Fitting a minibinder to the LprI N-terminal domain

How does a small helical protein cover a surface that mixes greasy side chains with polar groups? Burying the former pays, while burying the latter costs unless their bonds to water are replaced. This was the problem posed by a largely helical site on the lysozyme inhibitor LprI N-terminal domain-containing protein of Sphingomonas panacis.

The target sequence was: MIMASAILFADTPVIAAQIDDEAAFKQALECRAYTDFGKSLLSKFPNMLRIITKQNFYWTRRSEDLGQKFHLPPEAVWMNSLVIELKSERADSVLASCLSASSKEAFR

The starting binder, with three helices and 83 residues, was: MNLAEELLELMEETDRRIEEAGVISEKIYQKILKAAVLTFMLWKASERKAKGEPGAAEAVDRLQKQLIALFKEILRDFPEEAA

Folding the sequences together gives this model.
Amino acid sequence: MIMASAILFADTPVIAAQIDDEAAFKQALECRAYTDFGKSLLSKFPNMLRIITKQNFYWTRRSEDLGQKFHLPPEAVWMNSLVIELKSERADSVLASCLSASSKEAFR
Amino acid sequence: MNLAEELLELMEETDRRIEEAGVISEKIYQKILKAAVLTFMLWKASERKAKGEPGAAEAVDRLQKQLIALFKEILRDFPEEAA
Repeated sequence: MIMASAILFADTPVIAAQIDDEAAFKQALECRAYTDFGKSLLSKFPNMLRIITKQNFYWTRRSEDLGQKFHLPPEAVWMNSLVIELKSERADSVLASCLSASSKEAFR
Repeated sequence: MNLAEELLELMEETDRRIEEAGVISEKIYQKILKAAVLTFMLWKASERKAKGEPGAAEAVDRLQKQLIALFKEILRDFPEEAA
């Protein structure tokens, strides 16, 4: 089973730490993708656009910082964000996660 | 006025109130981010409606009403001004 090979290494601290980093990276890619699409939807409303752009900037930087742990240059990180499927059933949970992580920086 | 026109007017008014305020509360900020997500969902539902998918017209109506209600909440959350 394909999932079993990833699980076989989960019993070491190094593997557990990499799994935590992978989850944070996936979150950053998702939040970057959602906020990037939000920019296109709000492009006619410059003040709301500015708000979404600050969120997108935070997640862009965070995704690039986390991508370095996986030896990904910024271009590859961007491509990983582009393939994120934006699912309407996950939108509220994704937004809550994004807001809890970034609101202090973007709000400042 | 139809739902789409009402929503557009509320979005324009909200954008104007943000410009006037200069600084907005975290409460308003978080609701604007929620509105962006719902606008994405509305755009996706509108695409499905244009393709004639069953149930999509009802989804568009529900999302427009949700967004209208949310923008009305946002507008009420701005502090009242004496001037």

All structures and outcomes here came from predicting and scoring complexes, not from measurement. Each variant was made from the template, the best design up to that point. Residues are the binder's unless marked as the target's.

The first variant combined D15P, Y29L and Q30N. D15, in helix 1, lay against target F45 and hydrogen-bonded to target N47 and M48. In helix 2, Y29 touched target I51, Q55, A106 and F107, and Q30 touched target L99. The predicted effect was strongly negative, and no reliable pose emerged. Proline could have both removed hydrogen bonds and bent the helix, but the three edits could not be separated.

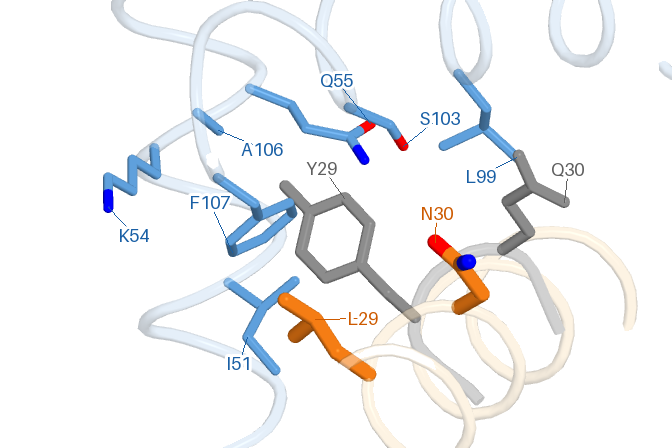
Y29L and Q30N are shown near target I51, Q55, L99 and F107, with old side chains gray, new ones orange and target residues blue. In every panel, a dashed line is a polar contact in that particular model; the description keeps to bonds found in a majority of the models.

D15I changed that hydrogen-bonding aspartate alone. The modelled interface deteriorated sharply, leaving the binder's placement uncertain. D15 had bonded to the backbone of target N47 and M48, near the start of a helix. A carboxylate can cap the exposed amides at such a spot, and isoleucine's inability to do so probably explained the loss.

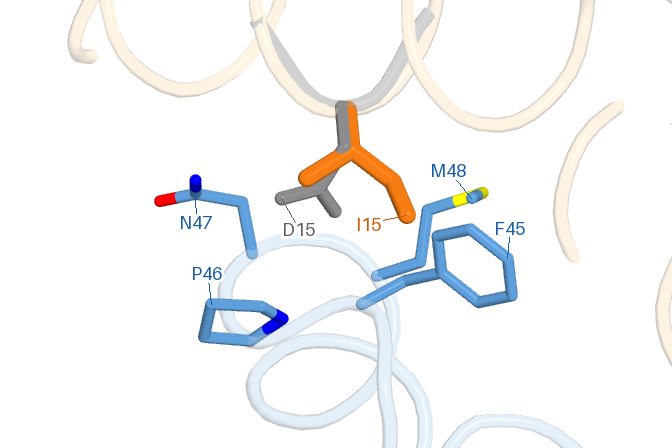
D15I is overlaid on the template's pose beside target F45, P46, N47 and M48.

D15Y came with K34M, at a helix 2 lysine that only grazed target L95. The pair was computed to be highly unfavorable and gave no dependable complex. Tyrosine has a hydroxyl, but its long, neutral side chain was likely a poor substitute for a compact carboxylate.

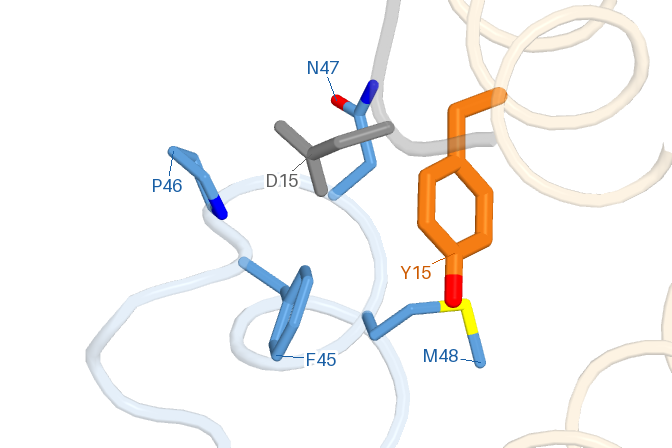
D15Y is shown with target F45, P46, N47 and M48.

I18K altered a helix 1 residue resting on target N47 and I51. Its predicted effect was strongly negative, with no trustworthy pose. Lysine presumably brought a charge into a place that suited hydrocarbon.

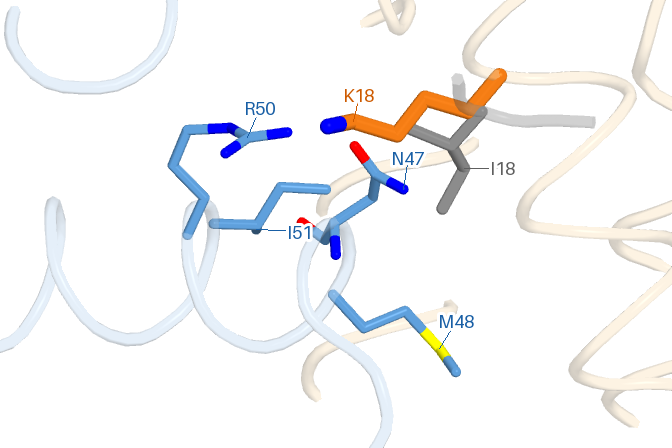
I18K is overlaid on the template's pose near target N47, M48, R50 and I51.

The next variant joined E9Q, F40H and A69P. F40, in helix 2, touched target F37, L41 and L86, while E9 in helix 1 and A69 in helix 3 made no consistent contact. The modelled interface improved, and all three edits entered the template. H40 retained only target F37, and I18 gained target M48. A smaller, more polar ring may have suited this patch, though indirect effects of the other edits were also possible.

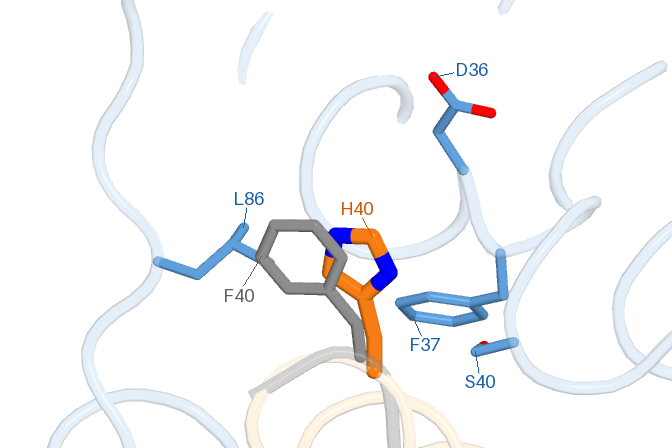
F40H is shown near target D36, F37, S40 and L86, with the old binder overlaid on the new pose.

Q30K and Q66L replaced two glutamines, the first against target A96 and L99, the second brushing target S88 from helix 3. The predicted effect was neutral, so the template stayed. K30 kept target L99, and L66 still skimmed target S88. Lysine's hydrocarbon stem probably served about as well as glutamine's.

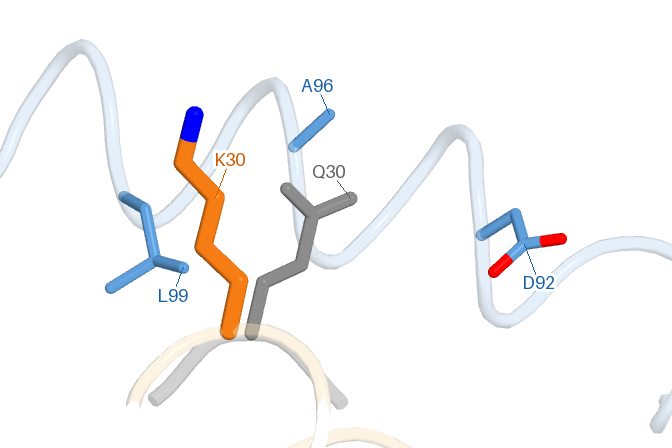
Q30K is shown with target D92, A96 and L99.

E12R, E19L and L33F followed. In helix 1, E12 touched target F45 and E19 target N47, while L33 in helix 2 sat among target I52, Q55, L95 and L99. Together the edits were computed to be unfavorable. All three positions kept their partners, and F33 added target T35, but among other shifts Y29 lost its packing with target Q55 and Q30 with target A96. The larger ring may have displaced its neighbors, although it was not tested alone.

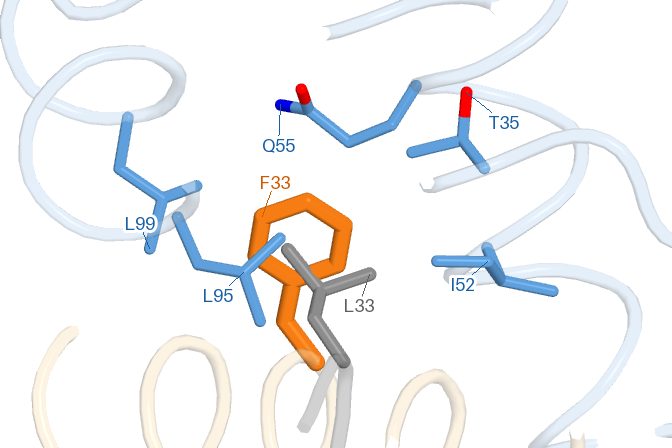
L33F is shown among target T35, I52, Q55, L95 and L99.

Another variant carried D15G, T39V and H40Q, changing the aspartate at target N47 and M48, a threonine on target L41 and the histidine on target F37. The modelled interface deteriorated severely, and no pose could be trusted. Glycine has no side chain to cap a helix, which may have been enough to explain this.

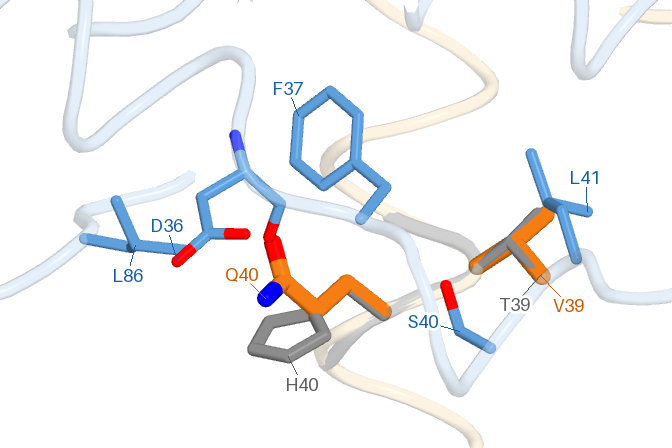
H40Q and T39V are overlaid on the template's pose near target D36, F37, L41 and L86.

D15L was paired with I24V, at a loop residue touching target I51. The predicted effect was strongly negative, and the binding geometry was unresolved. Leucine roughly matches aspartate in shape, suggesting that polar chemistry was what mattered, though the shorter loop side chain might have contributed.

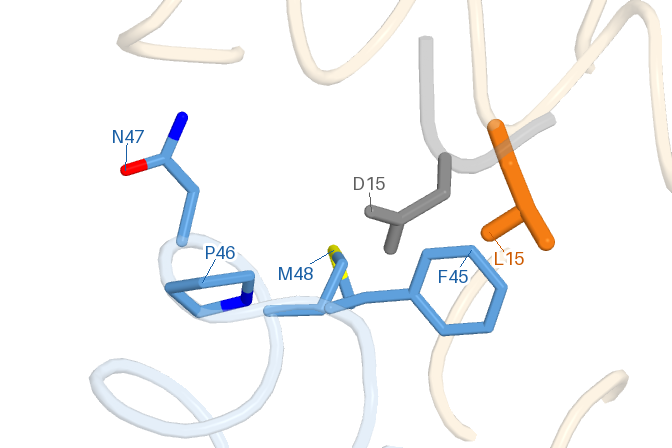
D15L is shown beside target F45, P46, N47 and M48.

K72R exchanged one positive residue for another at a helix 3 position without lasting target contact. The modelled interface was essentially unchanged, and the edit was not kept. Arginine found no partner either, which likely explained the indifference.

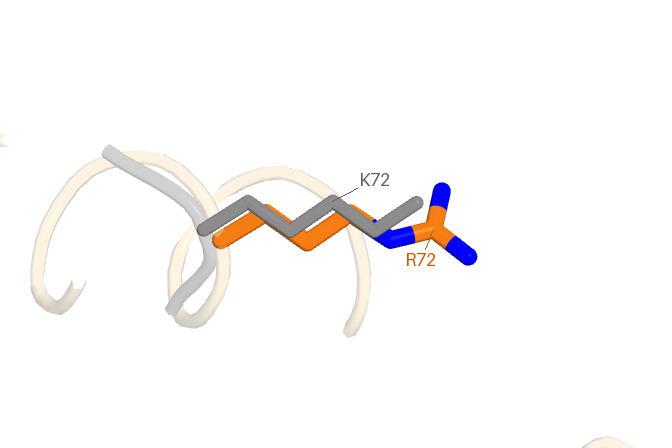
K72R is shown with no target residue close enough to draw.

Q66F placed an aromatic ring where glutamine had lightly met target S88. It was computed to be unfavorable. F66 had no stable contact with the target, while V37 gained target L95. Since leucine had been tolerated here, the contacts offered no clear explanation.

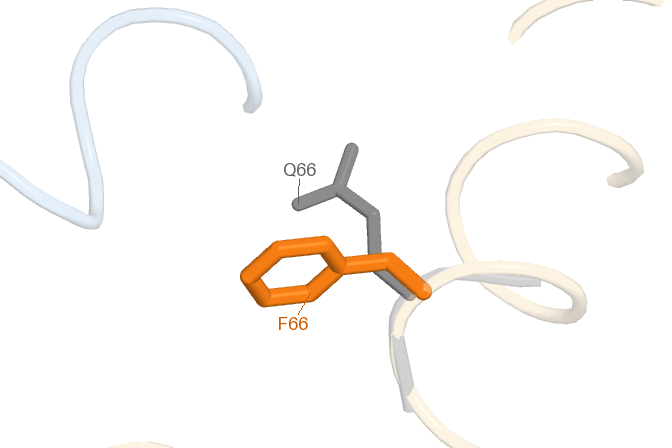
Q66F is shown with the old binder overlaid on the new pose and no target residue nearby.

L8Y, D15Y and L33T came together. L8 and D15 both lay against target F45, and L33 occupied the patch around target I52 and L95. The predicted effect was heavily negative, with no credible pose. Losing the aspartate's hydrogen bonds was again a likely cause, and it obscured whatever the other edits did.

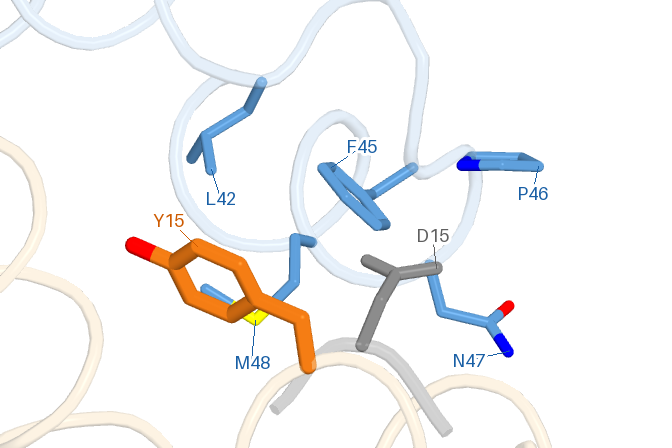
D15Y is shown near target L42, F45, N47 and M48.

T39I changed only the helix 2 threonine that touched target L41. The edit was computed to be favorable and joined the template. I39 itself merely brushed target S40 and L42, but H40 gained a hydrogen bond to the backbone of target D36, V37 reached target L86, and D15 replaced I18 in packing against target M48. Isoleucine, greasier and better suited to a helix, may have helped by reseating this stretch of the binder.

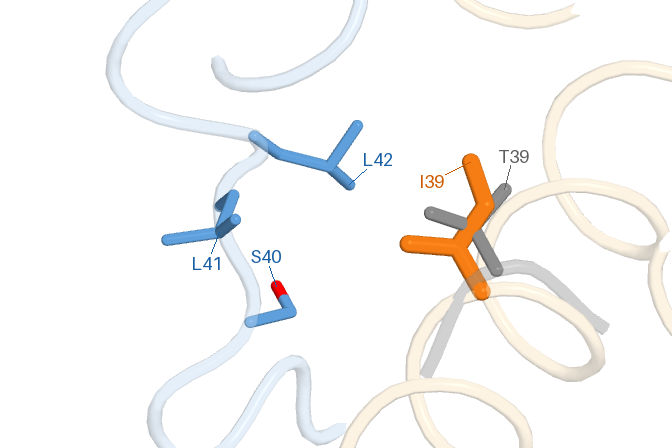
T39I is shown with target S40, L41 and L42.

E12D and Y29L shortened two side chains. E12 lay on target F45, while Y29 now touched target I51, Q55 and L99 and hydrogen-bonded to that glutamine. The predicted effect was positive, and both edits passed into the template. D12 scarcely reached target F45 and L29 kept only target L99, but I18 regained target M48 from D15, I24 met target I51, and E26 met target L99. Smaller residues perhaps let their neighbors settle closer, though neither edit could be credited alone. Y29L had also been in the first variant, which pointed further toward D15P as the trouble there.

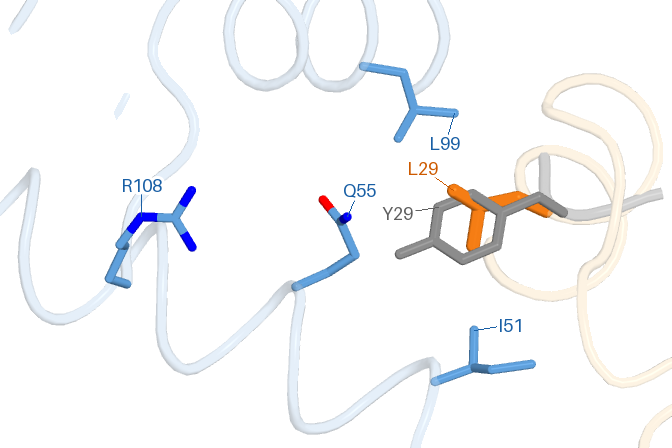
Y29L is shown near target I51, Q55, L99 and R108.

N2S and W43Y altered a loop residue with no regular partner and a helix 2 tryptophan on target L41. They were computed to be about neutral and were left behind. S2 stayed free and Y43 kept the same contact, so either aromatic ring apparently sufficed.

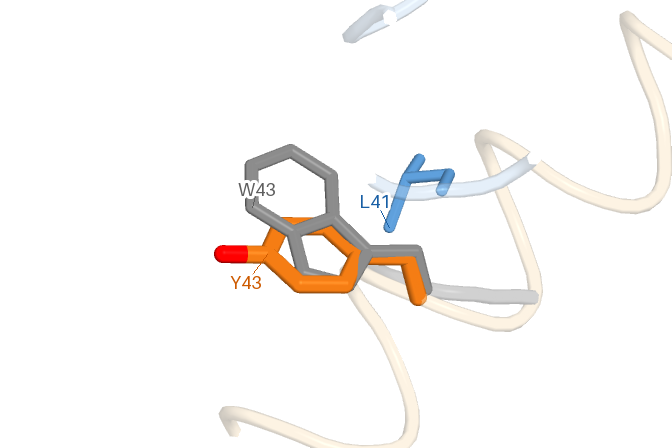
W43Y is shown beside target L41.

D15K, E19I and M41K changed the capping aspartate, a glutamate now just grazing target N47, and a helix 2 methionine on target S88. The modelled interface deteriorated drastically, with no convincing placement. A positive charge would be expected to suit the start of the target helix poorly, although the other edits may have added to the damage.

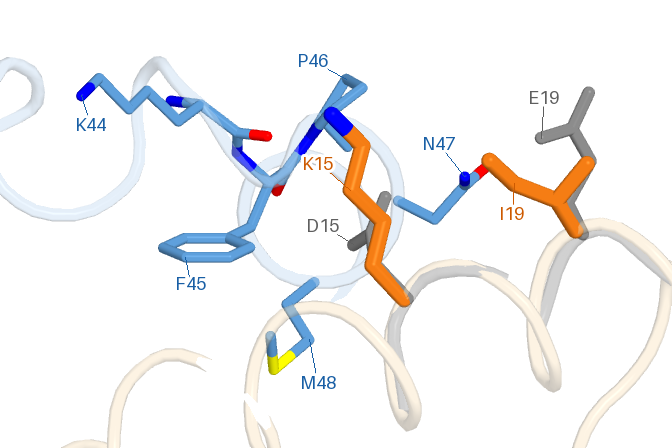
D15K and E19I are overlaid on the template's pose near target K44, F45, N47 and M48.

Q66H and F71K both lay in helix 3, where Q66 skimmed target S88 and F71 rested on target M48. The pair was computed to be highly unfavorable. Neither new residue held a target contact. Despite some gains elsewhere, M11 and I18 lost target M48, and I24 lost target I51. Lysine probably disrupted the hydrophobic cluster around target M48, though its effect was not isolated.

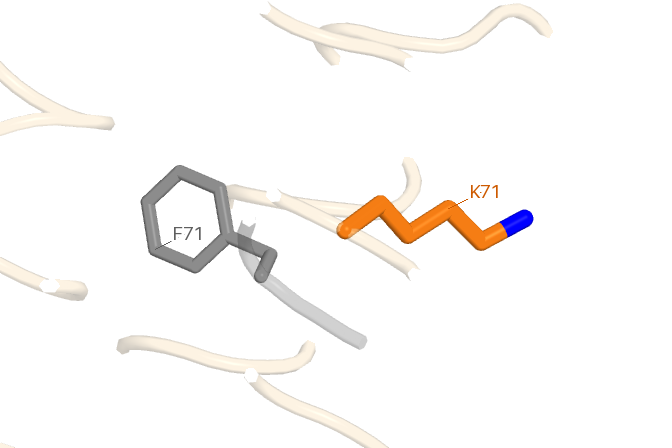
F71K is shown with the old binder overlaid on the new pose and no target residue within drawing range.

The best design overall therefore carried E9Q, E12D, Y29L, T39I, F40H and A69P. Its interface was modelled with confidence and was greatly improved over the start.

Its sequence was: MNLAEELLQLMDETDRRIEEAGVISEKILQKILKAAVLIHMLWKASERKAKGEPGAAEAVDRLQKQLIPLFKEILRDFPEEAA

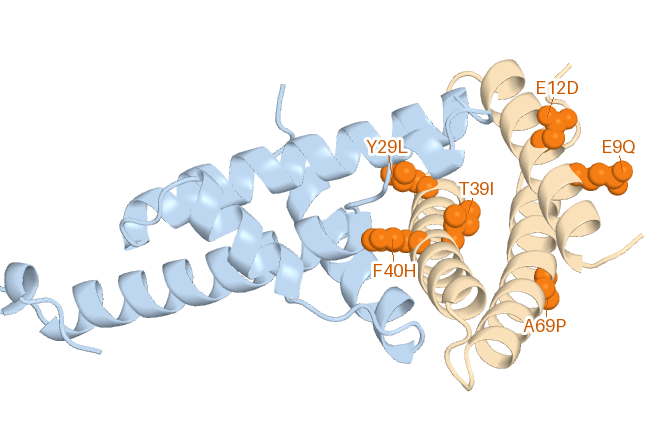
The whole final complex is shown with the target pale blue, the binder pale orange and the changed side chains as orange spheres.

What, then, did this target want? The predictions favored, above all, aspartate at position 15, bonded to the backbone of target N47 and M48. Every variant lacking it fared far worse, although only D15I tested the loss alone. Around it they favored hydrophobic side chains, with L8, M11, I18 and F71 covering target F45, M48 and I51.

Along helix 2, the favored design set aliphatic L29, I32 and L33 against the patch formed by target I51, I52, L95 and L99. It had isoleucine at 39, histidine at 40 bonding to the backbone of target D36, and an aromatic ring at 43 on target L41. K34 formed a salt bridge with target D92, whose worth was not tested separately. The predictions argued against replacing D15 or putting lysine at 18 and, less firmly because other edits came along, against lysine at 71 or phenylalanine at 33. Phenylalanine at 66 was also disfavored, for reasons the contacts did not reveal.